# Substitutions in a minibinder against an acyl carrier protein

The target is an acyl carrier protein from Rhodospirillales.

Target sequence: MVQKTKAAETPELSQEDIQKIKKIIIERVWVDENEIIPEASLKDDLDFDSLDFIELIMVLEKDFRIHIDNEEMEDIQTVADLYEAVSIRLAQK

Starting binder sequence: SEEDEFLKLLIQRALEIDDPELLIALVEYVIDFYRYRRKHGDEDDEDDEDYDEDLEEILELMPDEIRELFERLIDKIEEMLSR

Predicted starting complex, target first:
Amino acid sequence: MVQKTKAAETPELSQEDIQKIKKIIIERVWVDENEIIPEASLKDDLDFDSLDFIELIMVLEKDFRIHIDNEEMEDIQTVADLYEAVSIRLAQK
Amino acid sequence: SEEDEFLKLLIQRALEIDDPELLIALVEYVIDFYRYRRKHGDEDDEDDEDYDEDLEEILELMPDEIRELFERLIDKIEEMLSR
């Protein structure tokens, strides 16, 4: 008996980029790295308030040299959404 | 400084967002940022117990560009609360 259909659709970020994003999250909020999973809600599961979220986006924009506009920020609710947003903008560079 | 540049951009970004809780939190953040810098940056101090700094004293600590943006934060919050 084998159960191996856990082919999660992970963002196409490198492991270095993923770890960089996780580090920034840990520096801003009181979470363990193991809580930063793709399905976790930034607001509900990781306890971001509105200021935490905006600061996170701006730090990511600076570190990755990308821009995430305000409309796209409304679509970012989970860690997976965040990874996807960063990945898309990096590919457009 | 790099910290002032980031703070300036943060305020500019927040002014584009109609979220009063965000704006109020940012006002408090900016005030604390300059209050902390004064205590930490000027001298090796034993806490100077002169904590009666009013808003005008804090505003004088801000660079001109940041003070202007801070005043726009206040104006926007007042506009939102008058509704």

All structures and binding outcomes here come from computational prediction, not laboratory measurement.

Mutant 1. Binder substitutions F6L, R13H, E16R and L22F are predicted to weaken binding greatly against the starting design, our first template. No reliable pose emerges. In the template, R13 on helix 1 forms a salt bridge with target E61 and hydrogen bonds to target N70 and the I68 backbone. Shorter, mostly neutral histidine probably cannot replace it, though the other substitutions may contribute.

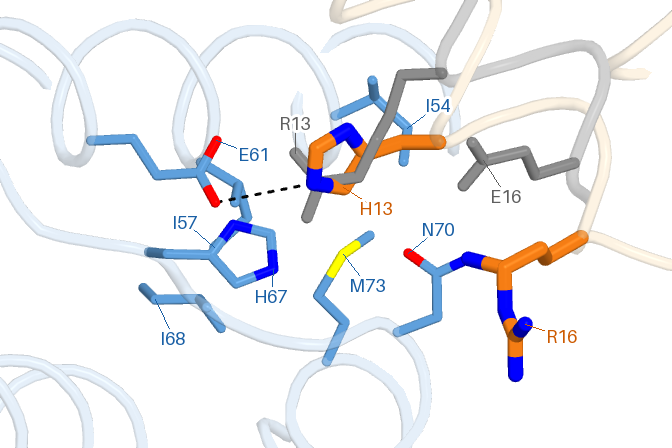
R13H and E16R near target E61, I68 and N70, with old side chains gray, new ones orange and target residues blue. Only one of the repeated predictions is pictured each time, with dashes for its possible hydrogen bonds; some don't hold up in repeat predictions, and the text doesn't count them.

Mutant 2. F6N, D19H, A25M and Y29K together underperform badly in silico, leaving the pose uncertain. The template's F6 rests against target M58 and V59, while A25 and Y29 on helix 2 meet target L51. Asparagine and lysine may be too polar for these greasy partners.

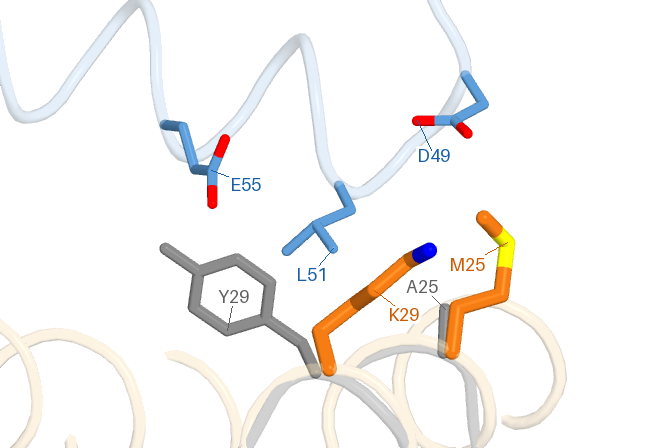
Y29K and A25M, overlaid on the template's pose, near target D49, L51 and E55.

Mutant 3. F6W with Y29H is predicted to strengthen binding, and becomes the template. Tryptophan keeps the packing on target M58 and V59 and adds a hydrogen bond to target E55, which phenylalanine cannot donate. H29 still meets target L51. Either substitution could account for the gain, which comes despite lost contacts from binder R13 to target M73 and binder D19 to target S50.

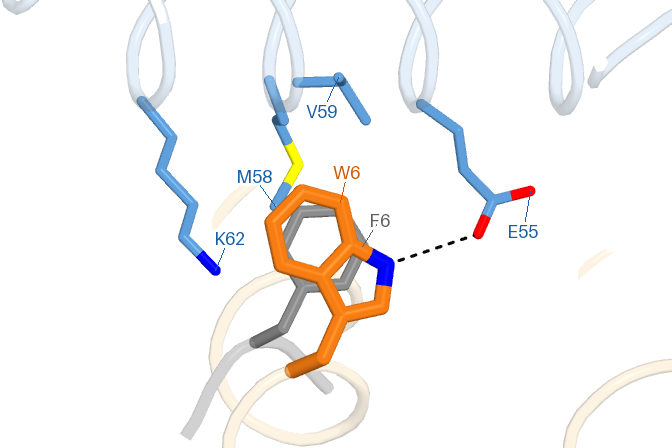
F6W beside target E55, M58, V59 and K62.

Mutant 4. Combining W6E, A25L and L26I is expected to hurt severely. The model cannot place this binder confidently. Glutamate removes the ring covering target M58 and V59 and may repel target E55. Binder positions 25 and 26 previously only grazed target L51.

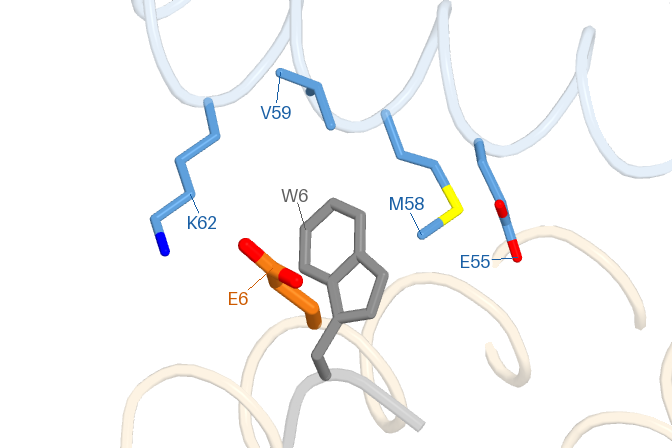
W6E with target E55, M58, V59 and K62.

Mutant 5. L22P and L26M sharply weaken predicted binding. Binder L22 sat against target S50, L51 and I54, whereas proline only brushes S50 and I54 and may distort helix 2. Binder M26 gains packing on target L51, apparently too little to compensate.

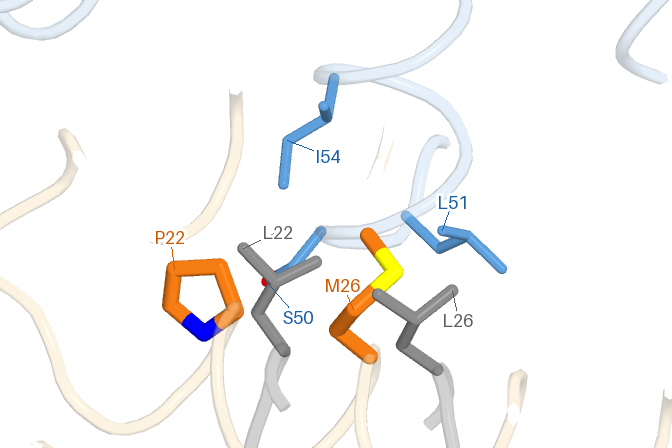
L22P and L26M near target S50, L51 and I54.

Mutant 6. With R13Y, D19N, A25V and L26F, the binder underperforms by a wide margin in silico. It also docks differently. Y13 lies against target V59 and K62, while binder N19 takes over contacts with target E61 and I68. Binder V25 meets target I54, and F26 meets target L51, I54 and M58. These new contacts seemingly cannot replace the arrangement around arginine.

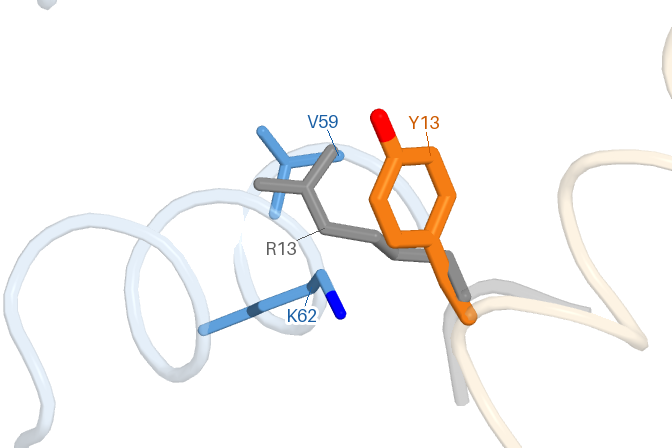
R13Y near target V59 and K62, with the old binder overlaid on the new pose.

Mutant 7. P20L, E21D, A25K and E46F outperform the template in silico and are all carried forward. On helix 2, D21 hydrogen-bonds to target S50, where glutamate had no stable contact. K25 trades alanine's glancing contact with target L51 for packing on target D49, whose negative charge plausibly suits lysine. Binder positions 20 and 46 make no lasting contact, but no substitution is isolated.

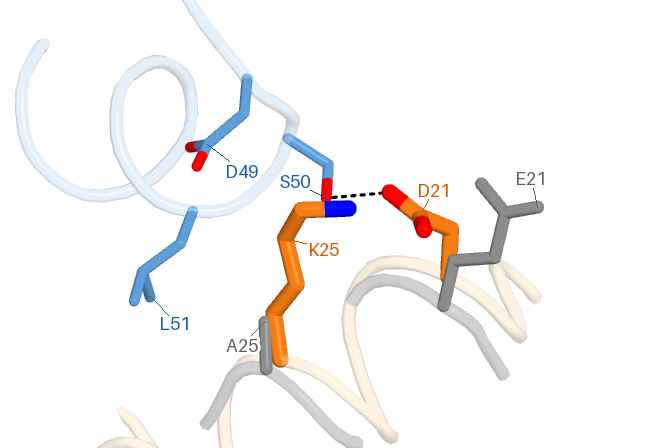
A25K and E21D beside target D49, S50 and L51.

Mutant 8. A large loss of binding is predicted for L9P, R13T and L22H. No dependable pose is found. Threonine lacks arginine's charge and reach toward target E61, histidine adds polarity against target L51 and I54, and proline may disrupt the binder's first helix.

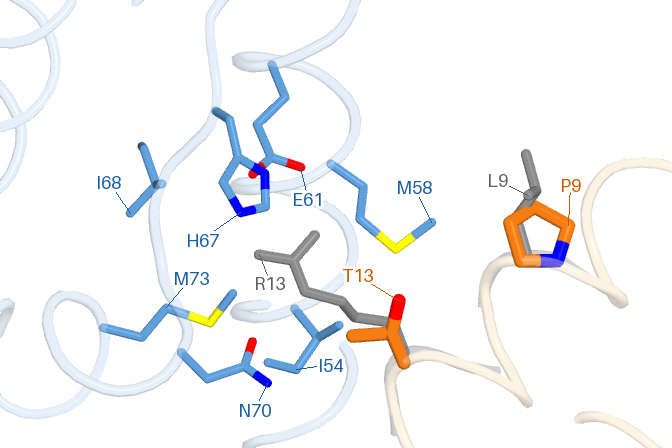
R13T and L9P, overlaid on the template's pose, near target M58, E61, I68 and N70.

Mutant 9. L9A, R37V and R72E leave predicted binding about unchanged, so the template stays. Binder position 9 just grazes target M58 as either leucine or alanine, and the other positions have no persistent target contact.

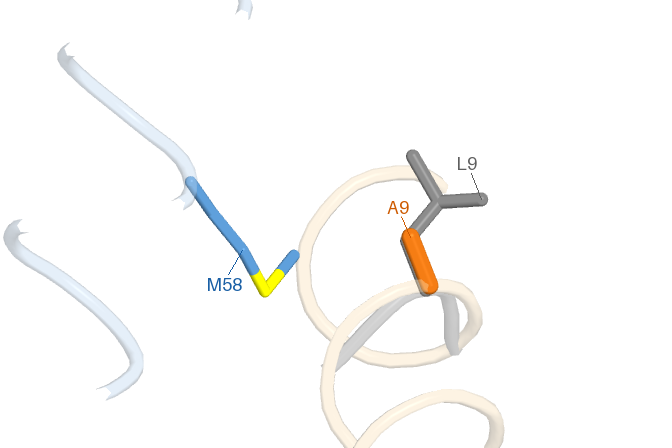
L9A beside target M58.

Mutant 10. L9F, D21A, K25G and H29Q are expected to hurt considerably. A21 loses the hydrogen bond to target S50, and G25 gives up target D49 and may loosen helix 2. F9 still only skims target M58. Q29 gains hydrogen bonds to target D49 and the S50 and L51 backbone, a reminder that added bonds need not improve a design.

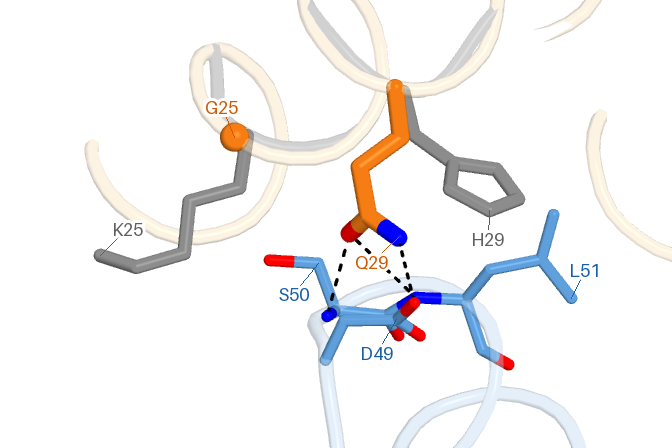
H29Q and K25G near target D49, S50 and L51, with the old binder overlaid on the new pose.

Mutant 11. L23M, Y36V and L59M perform much like the template in silico and are not kept. None of these binder positions, on helices 2 and 3, steadily touches the target before or after.

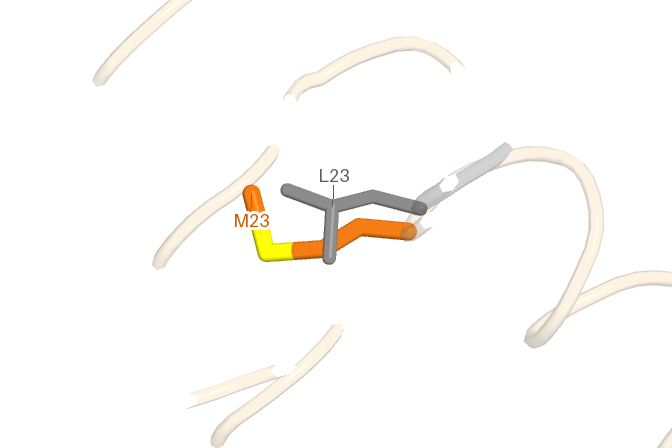
L23M, with no target residue close enough to be drawn.

Mutant 12. Together, L9A, L10F, E16R and I17V are predicted to weaken binding substantially. F10 keeps leucine's contacts with target L51, E55 and M58 and adds I54. However, R16 loses the hydrogen bond to target N70, smaller V17 withdraws from target I54 and N70, and binder W6 loses its bond to target E55. Since L9A was tolerated in mutant 9, the other substitutions are likelier causes.

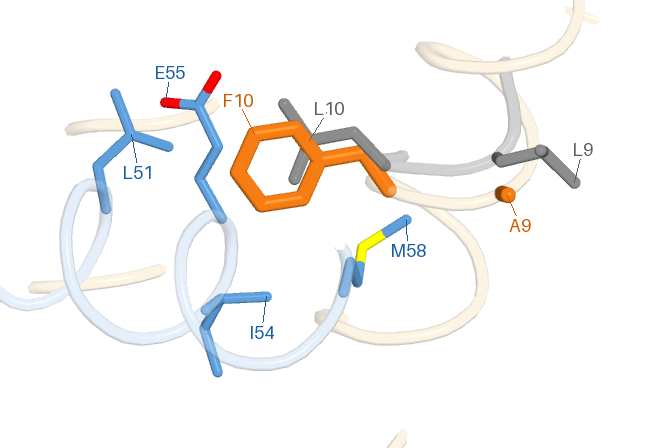
L10F and L9A near target L51, I54, E55 and M58.

Mutant 13. R13Q, D21S, L22Y and L26I fall far short of the template in silico. The pose is unresolved. Glutamine can hydrogen-bond but cannot form a salt bridge with target E61, and tyrosine may crowd the spot that binder L22 fills against target S50, L51 and I54.

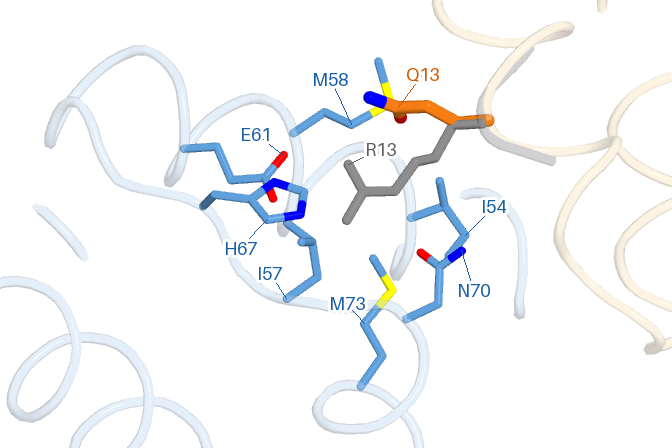
R13Q, overlaid on the template's pose, near target M58, E61 and N70.

Mutant 14. Introducing L9Y, L10N and L22W is expected to hurt greatly. The model settles on no trustworthy pose. Asparagine removes binder L10's hydrophobic cover over target L51 and M58, while tryptophan may be too bulky at binder position 22.

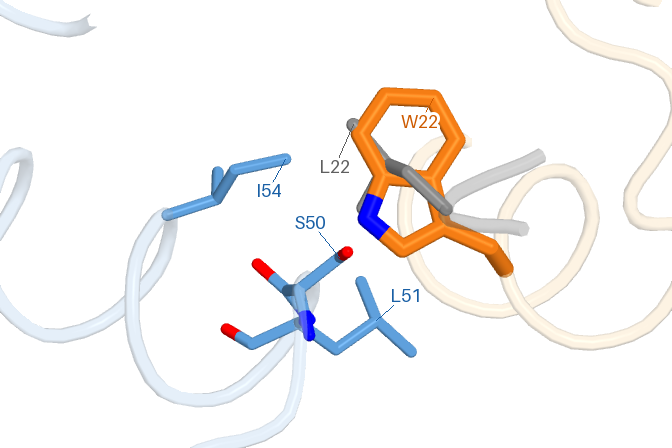
L22W with target S50, L51 and I54.

Mutant 15. L9A with I74L makes no appreciable difference to predicted binding, and the template stands. Binder A9 again brushes target M58, and position 74 on helix 4 has no steady contact either way.

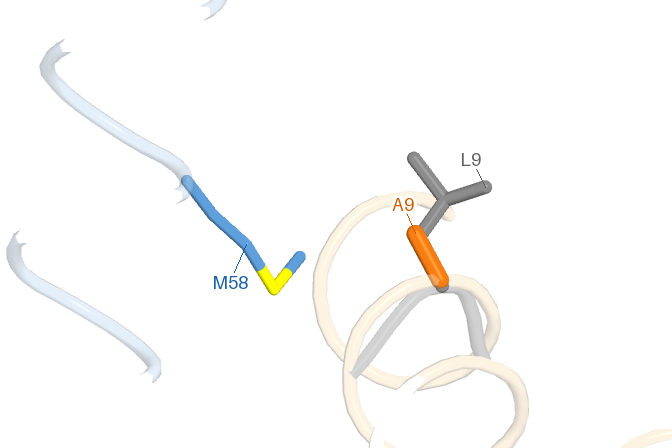
L9A next to target M58.

Mutant 16. E16S, K76R and R83Q are predicted to strengthen binding, giving a new template. Serine keeps glutamate's hydrogen bond to target N70, and binder positions 76 and 83 remain without stable contacts. The contacts do not explain the gain, though shedding a negative charge near an acidic target might help.

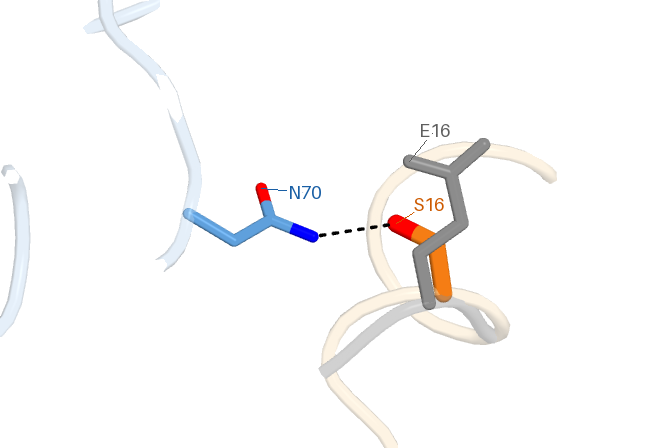
E16S beside target N70.

Mutant 17. E2A and L10E underperform heavily in silico, with no credible pose. Binder E2 had no regular target contact, so L10E is the likelier cause: it puts a negative charge against target L51 and M58, next to acidic E55.

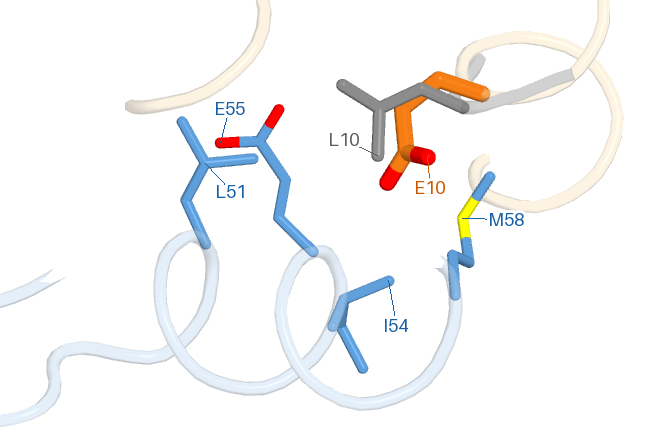
L10E, overlaid on the template's pose, near target L51, I54, E55 and M58.

Mutant 18. K8A, L9A and V27A are expected neither to help nor to hurt, and are not adopted. Binder A9 still skims target M58, while positions 8 and 27 make no lasting contact. Binder W6 loses its hydrogen bond to target E55, suggesting that this bond is dispensable.

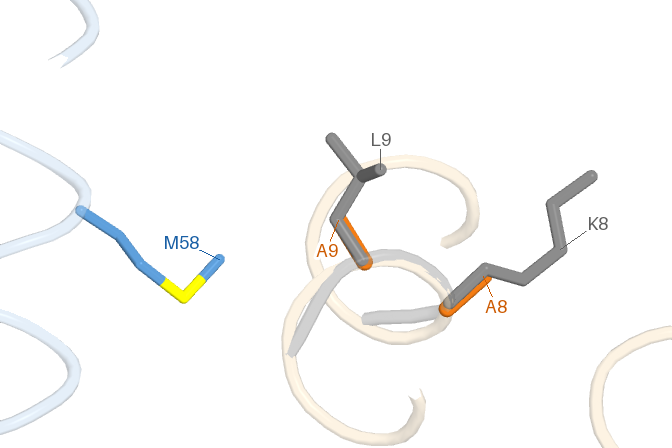
L9A and K8A near target M58.

The best design is mutant 16, carrying F6W, E16S, P20L, E21D, A25K, Y29H, E46F, K76R and R83Q. It far outperforms the starting design in silico, with a confidently modelled interface.

Final binder sequence: SEEDEWLKLLIQRALSIDDLDLLIKLVEHVIDFYRYRRKHGDEDDFDDEDYDEDLEEILELMPDEIRELFERLIDRIEEMLSQ

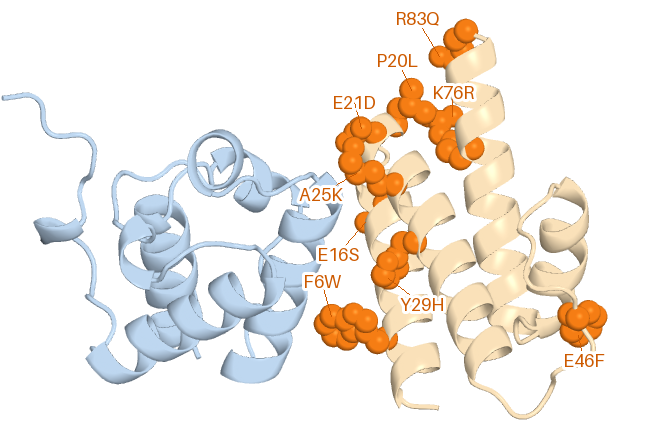
The final complex, with the target pale blue, the binder pale orange and side chains that differ from the start as orange spheres.

The predictions favor hydrophobic cover over target L51, I54, M58 and V59, supplied by an aromatic residue at binder position 6, leucines at 10 and 22, and isoleucine at 17. They also favor arginine at 13, reaching target E61, N70 and the I68 backbone. Every mutant that replaces L10, R13 or L22 fares far worse, although always with other substitutions present.

Around this core, the favored binder has short hydrogen-bonding side chains, S16 for target N70 and D21 for target S50, along with K25 beside target D49 and H29 against target L51. Position 9 tolerates alanine. The predictions argue against acidic or small polar residues at 6 and 10, prolines within the contacting helices, bulky rings at 22, and giving up the long, positive side chain at 13.